# Reading a nanobody interface on an IDEAL domain-containing protein

The binder covers a mostly helical surface on an IDEAL domain-containing protein from Paenibacillaceae, where hydrophobic side chains lie among polar and charged ones. All structures here are predictions, and every change in binding comes from a computational model's assessment of them, not from measurement.

Target sequence: MNNISKQAIWQAVNSDEYGDWLVEIAQEHTRLARELIVNKHLTDENKEIFAARIEQLRKERDSILRQFEGR

Starting nanobody sequence: ELQLVESGGGLVQAGGSLTVSCAASGDDFKILLMGWSRQAPGKERELVAEIYASGKINYADTVKGRFTISRDNAKNTLYLQMNSLKPEDTAMYYCAALTLYDSFDFGLHWGQGTQVTVSG

Numbering is sequential along each chain and follows no antibody scheme. All three binding loops reach the target at the start: Phe29 in CDR1 rests on target Lys6, Ile9 and Trp10, Tyr52 in CDR2 on target Asp20 and Val23, and Phe106 in CDR3 on target Ala33 and Ile37. Each trial makes replacements in the best design so far, called the parent, and is compared with it.

## CDR1 and the first helix

What does K30I do? Binder Lys30 only grazes target Ile9 and Val13. The replacement is predicted to improve binding and is carried forward. Ile30 nestles against target Lys6, Ile9, Trp10 and Val13, probably because a nonpolar branch suits this largely greasy patch better than a charged chain. Elsewhere, binder Lys56 gains a salt bridge to target Asp20.

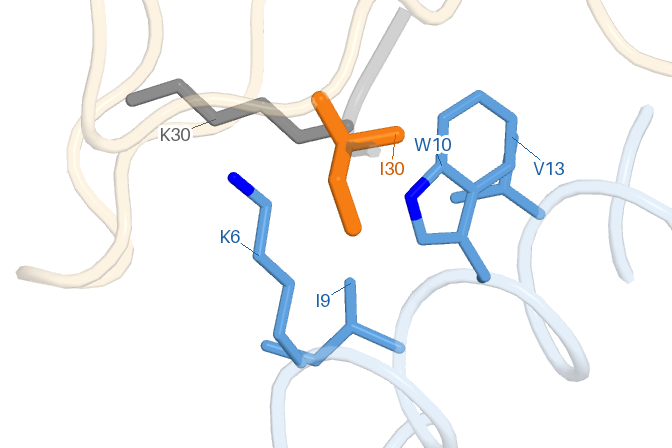
K30I beside target Lys6, Ile9, Trp10 and Val13, with the old side chain gray, the new one orange and target residues blue. Throughout, dashed lines are the polar contacts of just the one model drawn; the description keeps to bonds found in a majority of the models.

## The CDR3 face and its neighboring loops

How does A53T/F106N fare? Binder Ala53 lightly brushes target Val13 and Asn14, while Phe106, in this parent, lies against target Ile25, Ala26, His29 and Arg61. The pair is predicted to be strongly deleterious and is dropped. The binder shifts, with Thr53 on target Val13 and Asn106 on target Thr30. Losing the ring is a plausible cause, though the two effects cannot be separated.

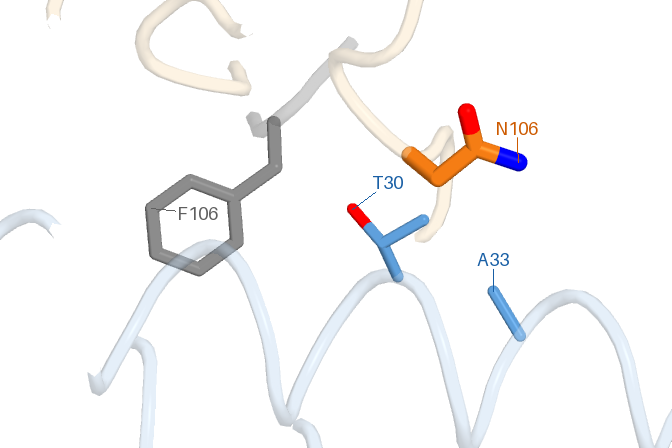
F106N with target Thr30 and Ala33, the old binder overlaid on the new pose.

What about F106A alone? It removes the binder ring that spans target Ile25, Ala26, His29 and Arg61. This variant is expected to be a much weaker binder, so the parent stays. Ala106 reaches only target Ala26 and His29, and binder Phe104 loses target Leu65. A large side chain seems necessary to bridge these helices.

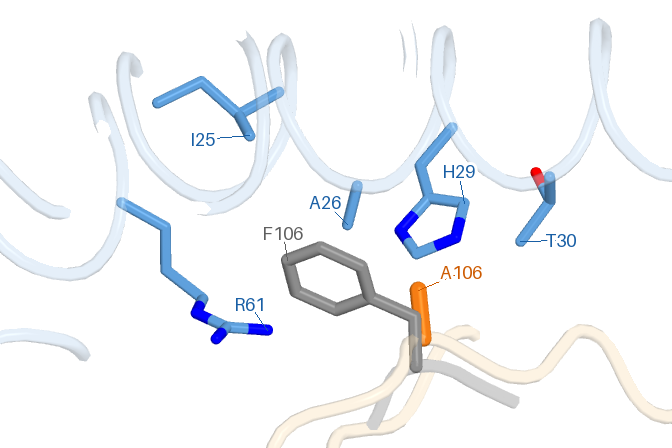
F106A among target Ile25, Ala26, His29, Thr30 and Arg61.

What follows from F104Y/F106Q? Binder Phe104 contacts target Ile4, Ile9, Arg61 and Leu65, and its backbone hydrogen-bonds to that arginine; Phe106 occupies the adjoining site around target Ala26. The combination is predicted to weaken binding and is set aside. In a shifted pose, Tyr104 merely skims target Leu36 and Ile54, and Gln106 finds no stable partner. Added polarity may suit this surface poorly, but neither replacement is tested alone.

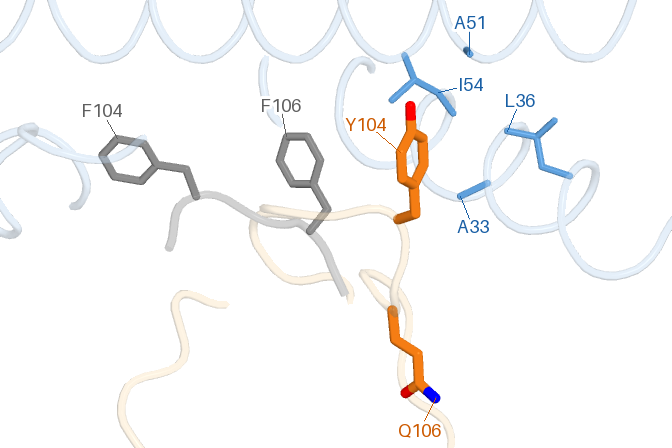
F104Y/F106Q with target Ala33, Leu36, Ala51 and Ile54, the old binder overlaid on the new pose.

How does the interface respond to I30M/L100H? Binder Ile30 covers target Lys6, Ile9, Trp10 and Val13, and binder Leu100 leans on the same Ile9. Together the replacements are predicted to impair binding severely, and neither is kept. The variant cannot be placed reliably on the target, so there are no new contacts to explain the result.

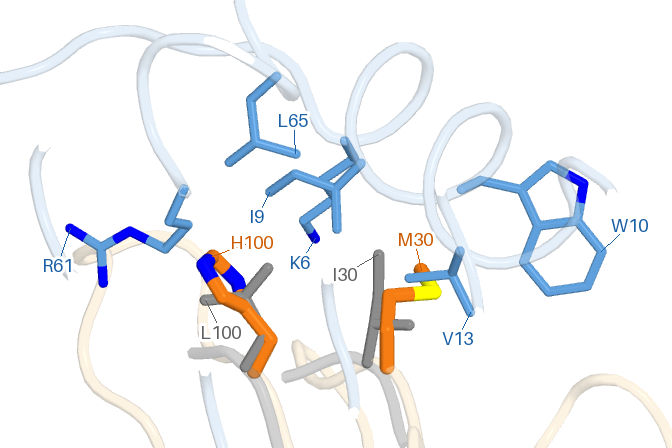
I30M/L100H with target Lys6, Ile9, Trp10, Val13, Arg61 and Leu65.

What is the effect of Y52F/F104A? Binder Tyr52 rests on target Asp20 and Val23, and Phe104 on target Ile4, Ile9, Arg61 and Leu65. A weaker binder is expected, and the parent stands. Phe52 retains only target Val23, Ala104 keeps just its backbone hydrogen bond, and binder Lys56 loses its salt bridge. Reduced packing at either position could contribute.

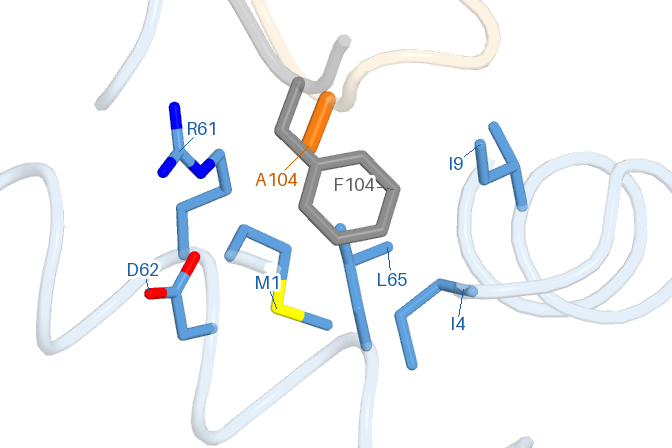
F104A with target Ile4, Ile9, Arg61, Asp62 and Leu65.

And F104I by itself? The binder ring lying among target Ile4, Ile9, Arg61 and Leu65 gives way to another hydrophobic group. The replacement is predicted to be deleterious, so Phe104 stays. Ile104 makes only glancing contact with target Arg61. Hydrophobicity alone appears insufficient, perhaps because isoleucine branches too near the backbone to fill this site.

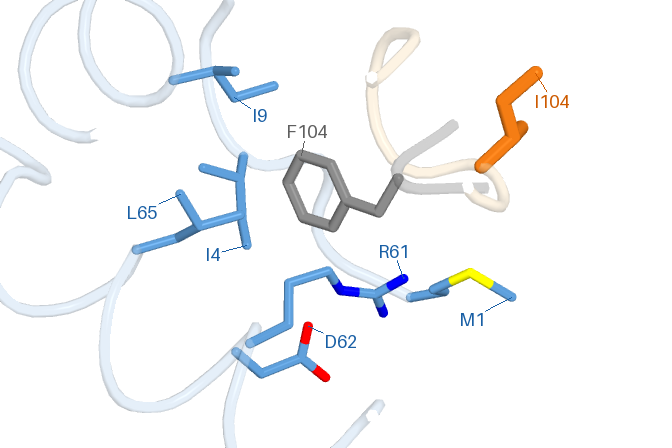
F104I with target Ile4, Ile9, Arg61, Asp62 and Leu65.

## CDR2 and the loop after the first helix

What happens with S54R? Binder Ser54 scarcely reaches target Val13, Asn14 and Asp20. The replacement is predicted to strengthen binding greatly, and this variant becomes the parent. Arg54 lies along target Val13 through Asp16 and Gly19, hydrogen-bonds to the backbones of Asn14 and Ser15, and forms salt bridges with Asp16 and Asp20. Its length and positive charge likely complement this acidic turn. Binder Glu50 and Tyr52 also gain hydrogen bonds to target Gln27 and Glu24, respectively, while binder Lys56 gives up target Asp20.

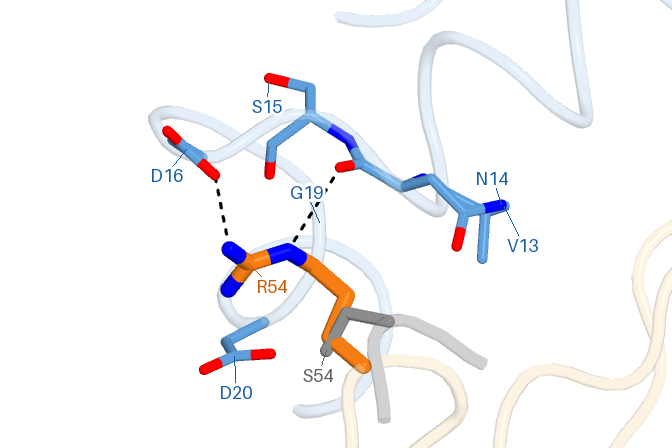
S54R beside target Val13, Asn14, Ser15, Asp16, Gly19 and Asp20.

How does R54N compare? Binder Arg54 engages the target's loop backbone along with Asp16 and Asp20. Asparagine is predicted to impair binding and is not adopted. The binder sits differently, with Asn54 hydrogen-bonded to the backbone of target Val13. A short, neutral amide cannot form salt bridges, which probably accounts for part of the loss.

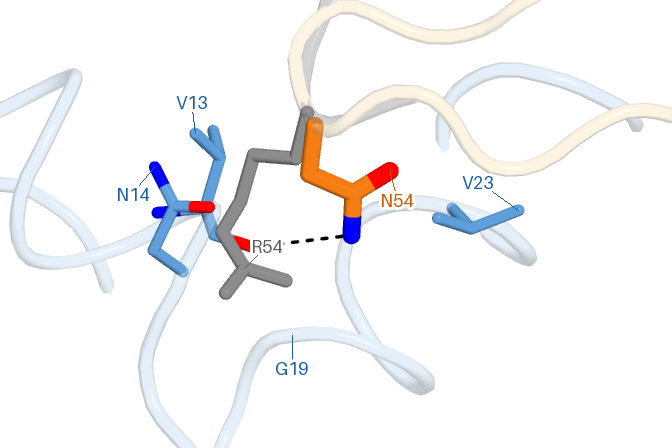
R54N with target Val13, Asn14, Gly19 and Val23, the old binder overlaid on the new pose.

## CDR3 across the first and second helices

Does Y101D change anything? Binder Tyr101 has only marginal contact with target Ile9. The replacement is predicted to be neutral, and the parent is retained. Asp101 is similarly peripheral, suggesting that this position contributes little in the current pose.

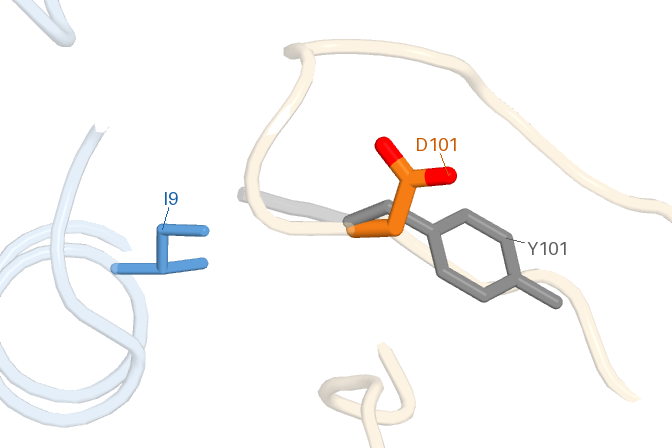
Y101D near target Ile9.

What comes of L98I/L100I? Binder Leu98 sits on target Ala26 and Gln27, and Leu100 on target Ile9 and Leu65. The pair is predicted to be beneficial, and both replacements pass into the parent. Ile98 keeps the same partners, while Ile100 keeps only target Ile9, so the contacts do not explain the gain. Branching near the backbone might steady the loop, but neither replacement can be credited individually.

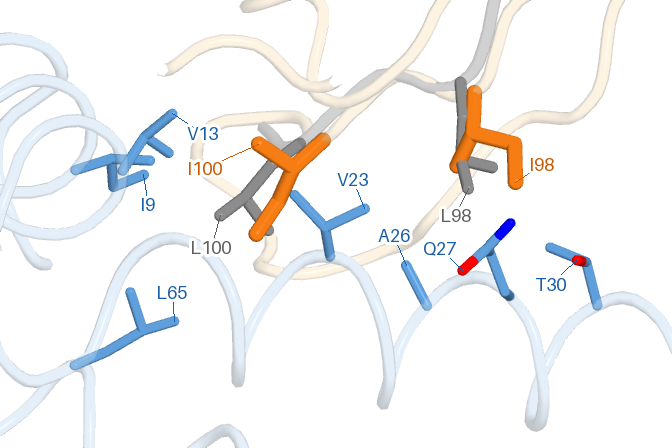
L98I/L100I with target Ile9, Ala26, Gln27 and Leu65.

Where does I98Y lead? Binder Ile98 lies against target Ala26 and Gln27. Tyrosine is predicted to weaken binding sharply, so isoleucine remains. Tyr98 contacts target Ala26, His29 and Thr30 and hydrogen-bonds to His29 and Arg61, but the pose moves: binder Ile30 loses target Trp10 and Val13, and binder Leu33 loses target Val23. The bulky ring seems to gain local bonds at the expense of packing elsewhere.

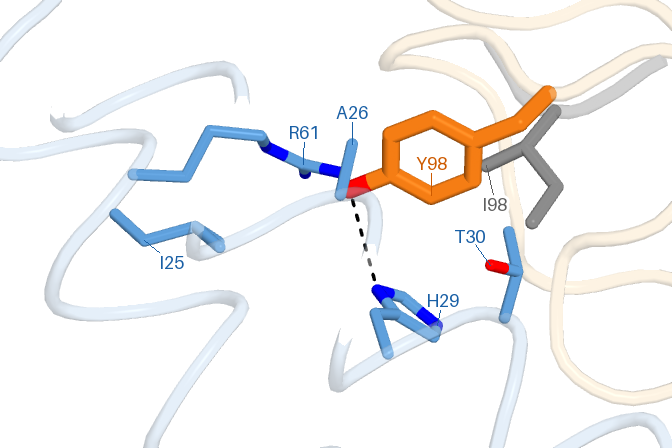
I98Y with target Ile25, Ala26, His29, Thr30 and Arg61, the old binder overlaid on the new pose.

## Around the target's amino-terminal stretch

What does A53F bring? Binder Ala53 only just meets target Val13. Binding is predicted to be essentially unchanged, and alanine stays. Phe53 spreads over target Trp10, Val13 and Asn14, but binder Arg54 loses its bonds to target Ser15 and Asp20, and binder Ile30 leaves target Lys6. The gains and losses may cancel.

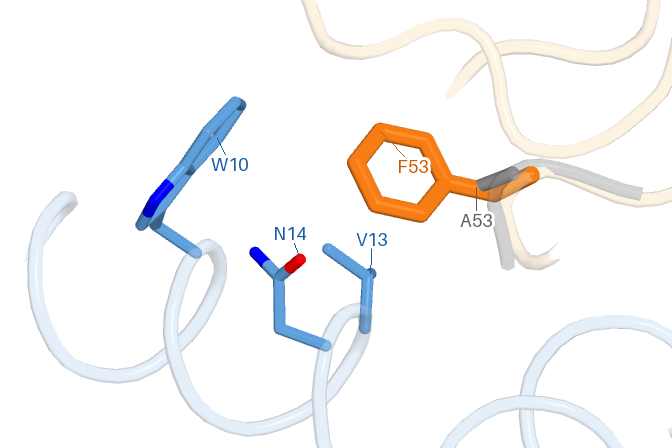
A53F beside target Trp10, Val13 and Asn14.

How does F104L behave? In this parent, binder Phe104 touches target Ile4, Arg61, Asp62 and Leu65. Leucine is predicted to be neutral and is not carried forward. It preserves the backbone hydrogen bond and contacts target Met1, Ile4, Ile9, Arg61 and Leu65. Like phenylalanine, leucine branches farther from the backbone than isoleucine does, which may let it reach into this site.

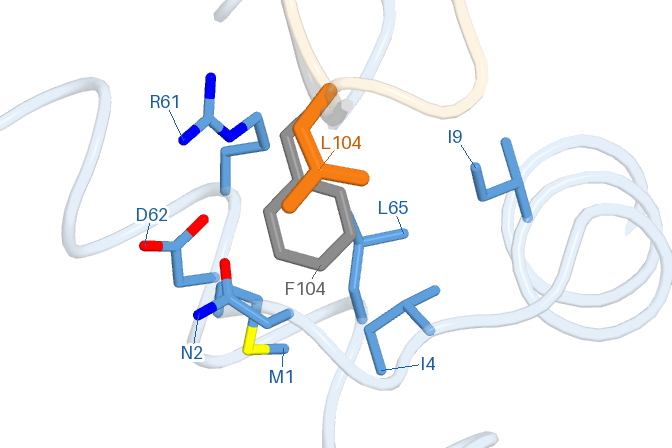
F104L with target Met1, Ile4, Ile9, Arg61, Asp62 and Leu65.

What results from F29E? Binder Phe29, in the present parent, just brushes target Lys6. The variant is expected to bind about as well as the parent, which is kept. Glu29 makes equally slight contact, and the backbone of binder Asp28 gains a hydrogen bond to that lysine. The new charge apparently engages the target too little to matter.

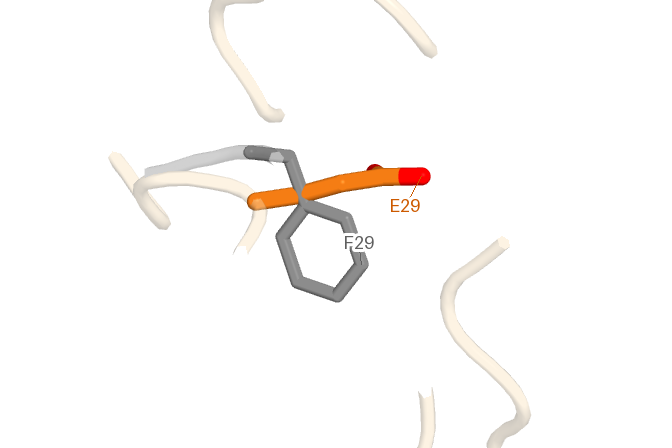
F29E, with no target residue near enough to be drawn.

## The acidic turn and the site between helices

What does R54H/F106L do? Binder Arg54 grips the target's loop and its neighboring aspartates, while Phe106 spans target Ile25, Ala26, His29 and Arg61. The pair is predicted to be highly deleterious and is discarded. His54 touches target Asn14 and Gly19 and hydrogen-bonds to Asp20, without arginine's salt bridges, and Leu106 moves to target Ala33. Binder Glu50 and Tyr52 lose their hydrogen bonds too. Both replacements probably contribute, in unknown shares.

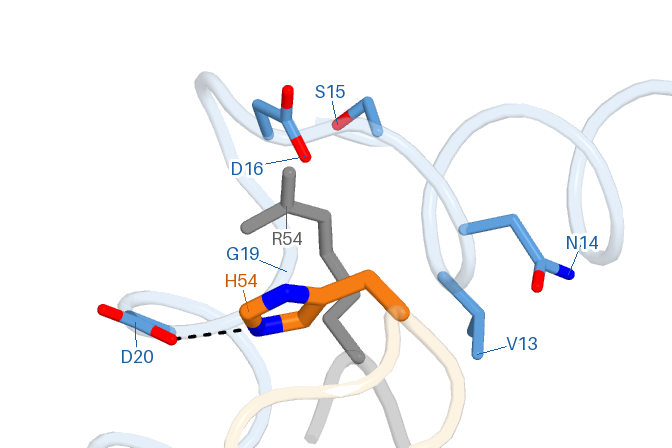
R54H beside target Val13, Asn14, Ser15, Asp16, Gly19 and Asp20.

How does R54N fare in a parent carrying Ile98 and Ile100? Binder Arg54 still bonds to the backbones of target Asn14 and Ser15 and pairs with Asp16 and Asp20. This time a much weaker binder is expected, and arginine stays. Asn54 hydrogen-bonds to target Asp20 and the backbones of Ser15 and Asp16, while binder Tyr52 and Lys56 lose target Glu24. Neutral hydrogen bonds appear unable to stand in for arginine's charge and reach.

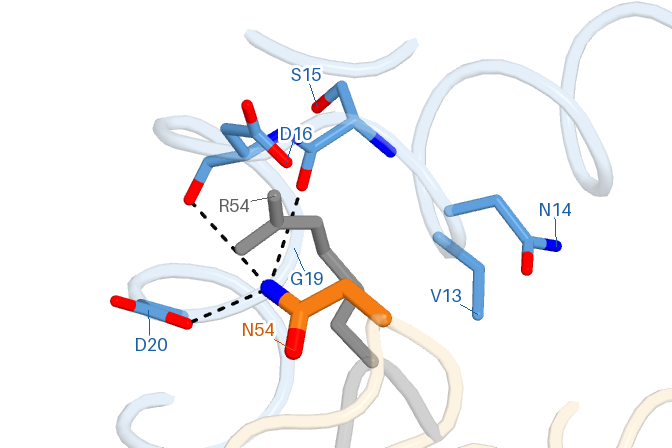
R54N beside target Val13, Asn14, Ser15, Asp16, Gly19 and Asp20.

## The whole interface

The best design carries K30I/S54R/L98I/L100I. Its interface is modelled with confidence, and it is expected to be a much stronger binder than the starting nanobody.

Final sequence: ELQLVESGGGLVQAGGSLTVSCAASGDDFIILLMGWSRQAPGKERELVAEIYARGKINYADTVKGRFTISRDNAKNTLYLQMNSLKPEDTAMYYCAAITIYDSFDFGLHWGQGTQVTVSG

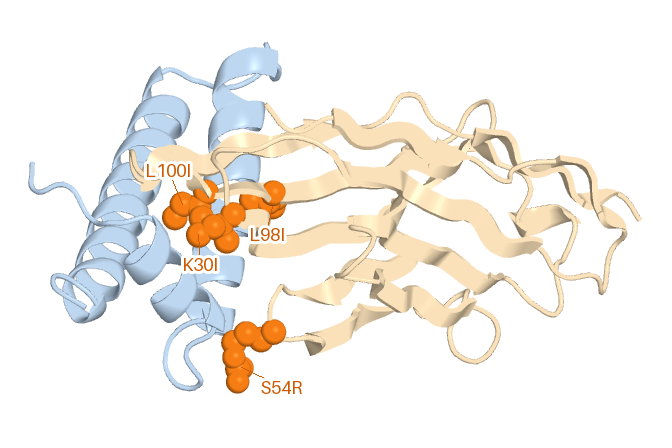
The final complex, with the target pale blue, the binder pale orange and the side chains of K30I/S54R/L98I/L100I as orange spheres.

The predictions favor a binder that combines a positively charged anchor with well-fitted hydrophobic groups. Arginine at binder position 54 serves the target's acidic turn around Asp16 and Asp20, supported by polar contacts from binder Glu50 to target Gln27 and from binder Tyr52 and Lys56 to target Glu24. Isoleucine at position 30 suits the patch of target Ile9, Trp10 and Val13. In CDR3, the favored choices are phenylalanine at 106 to bridge the helices, phenylalanine or leucine at 104 to reach target Ile4 and Leu65, and isoleucines together at 98 and 100.

Binder positions 29, 53 and 101 each tolerate the single replacement tried there, with no predicted gain. The predictions argue against a short, neutral side chain at 54, a small one at 106, isoleucine at 104 and a bulky tyrosine at 98. Polar replacements on the hydrophobic CDR3 face also look unfavorable, though that evidence comes only from combined changes. Overall, the predictions favor new contacts that leave the main anchors seated.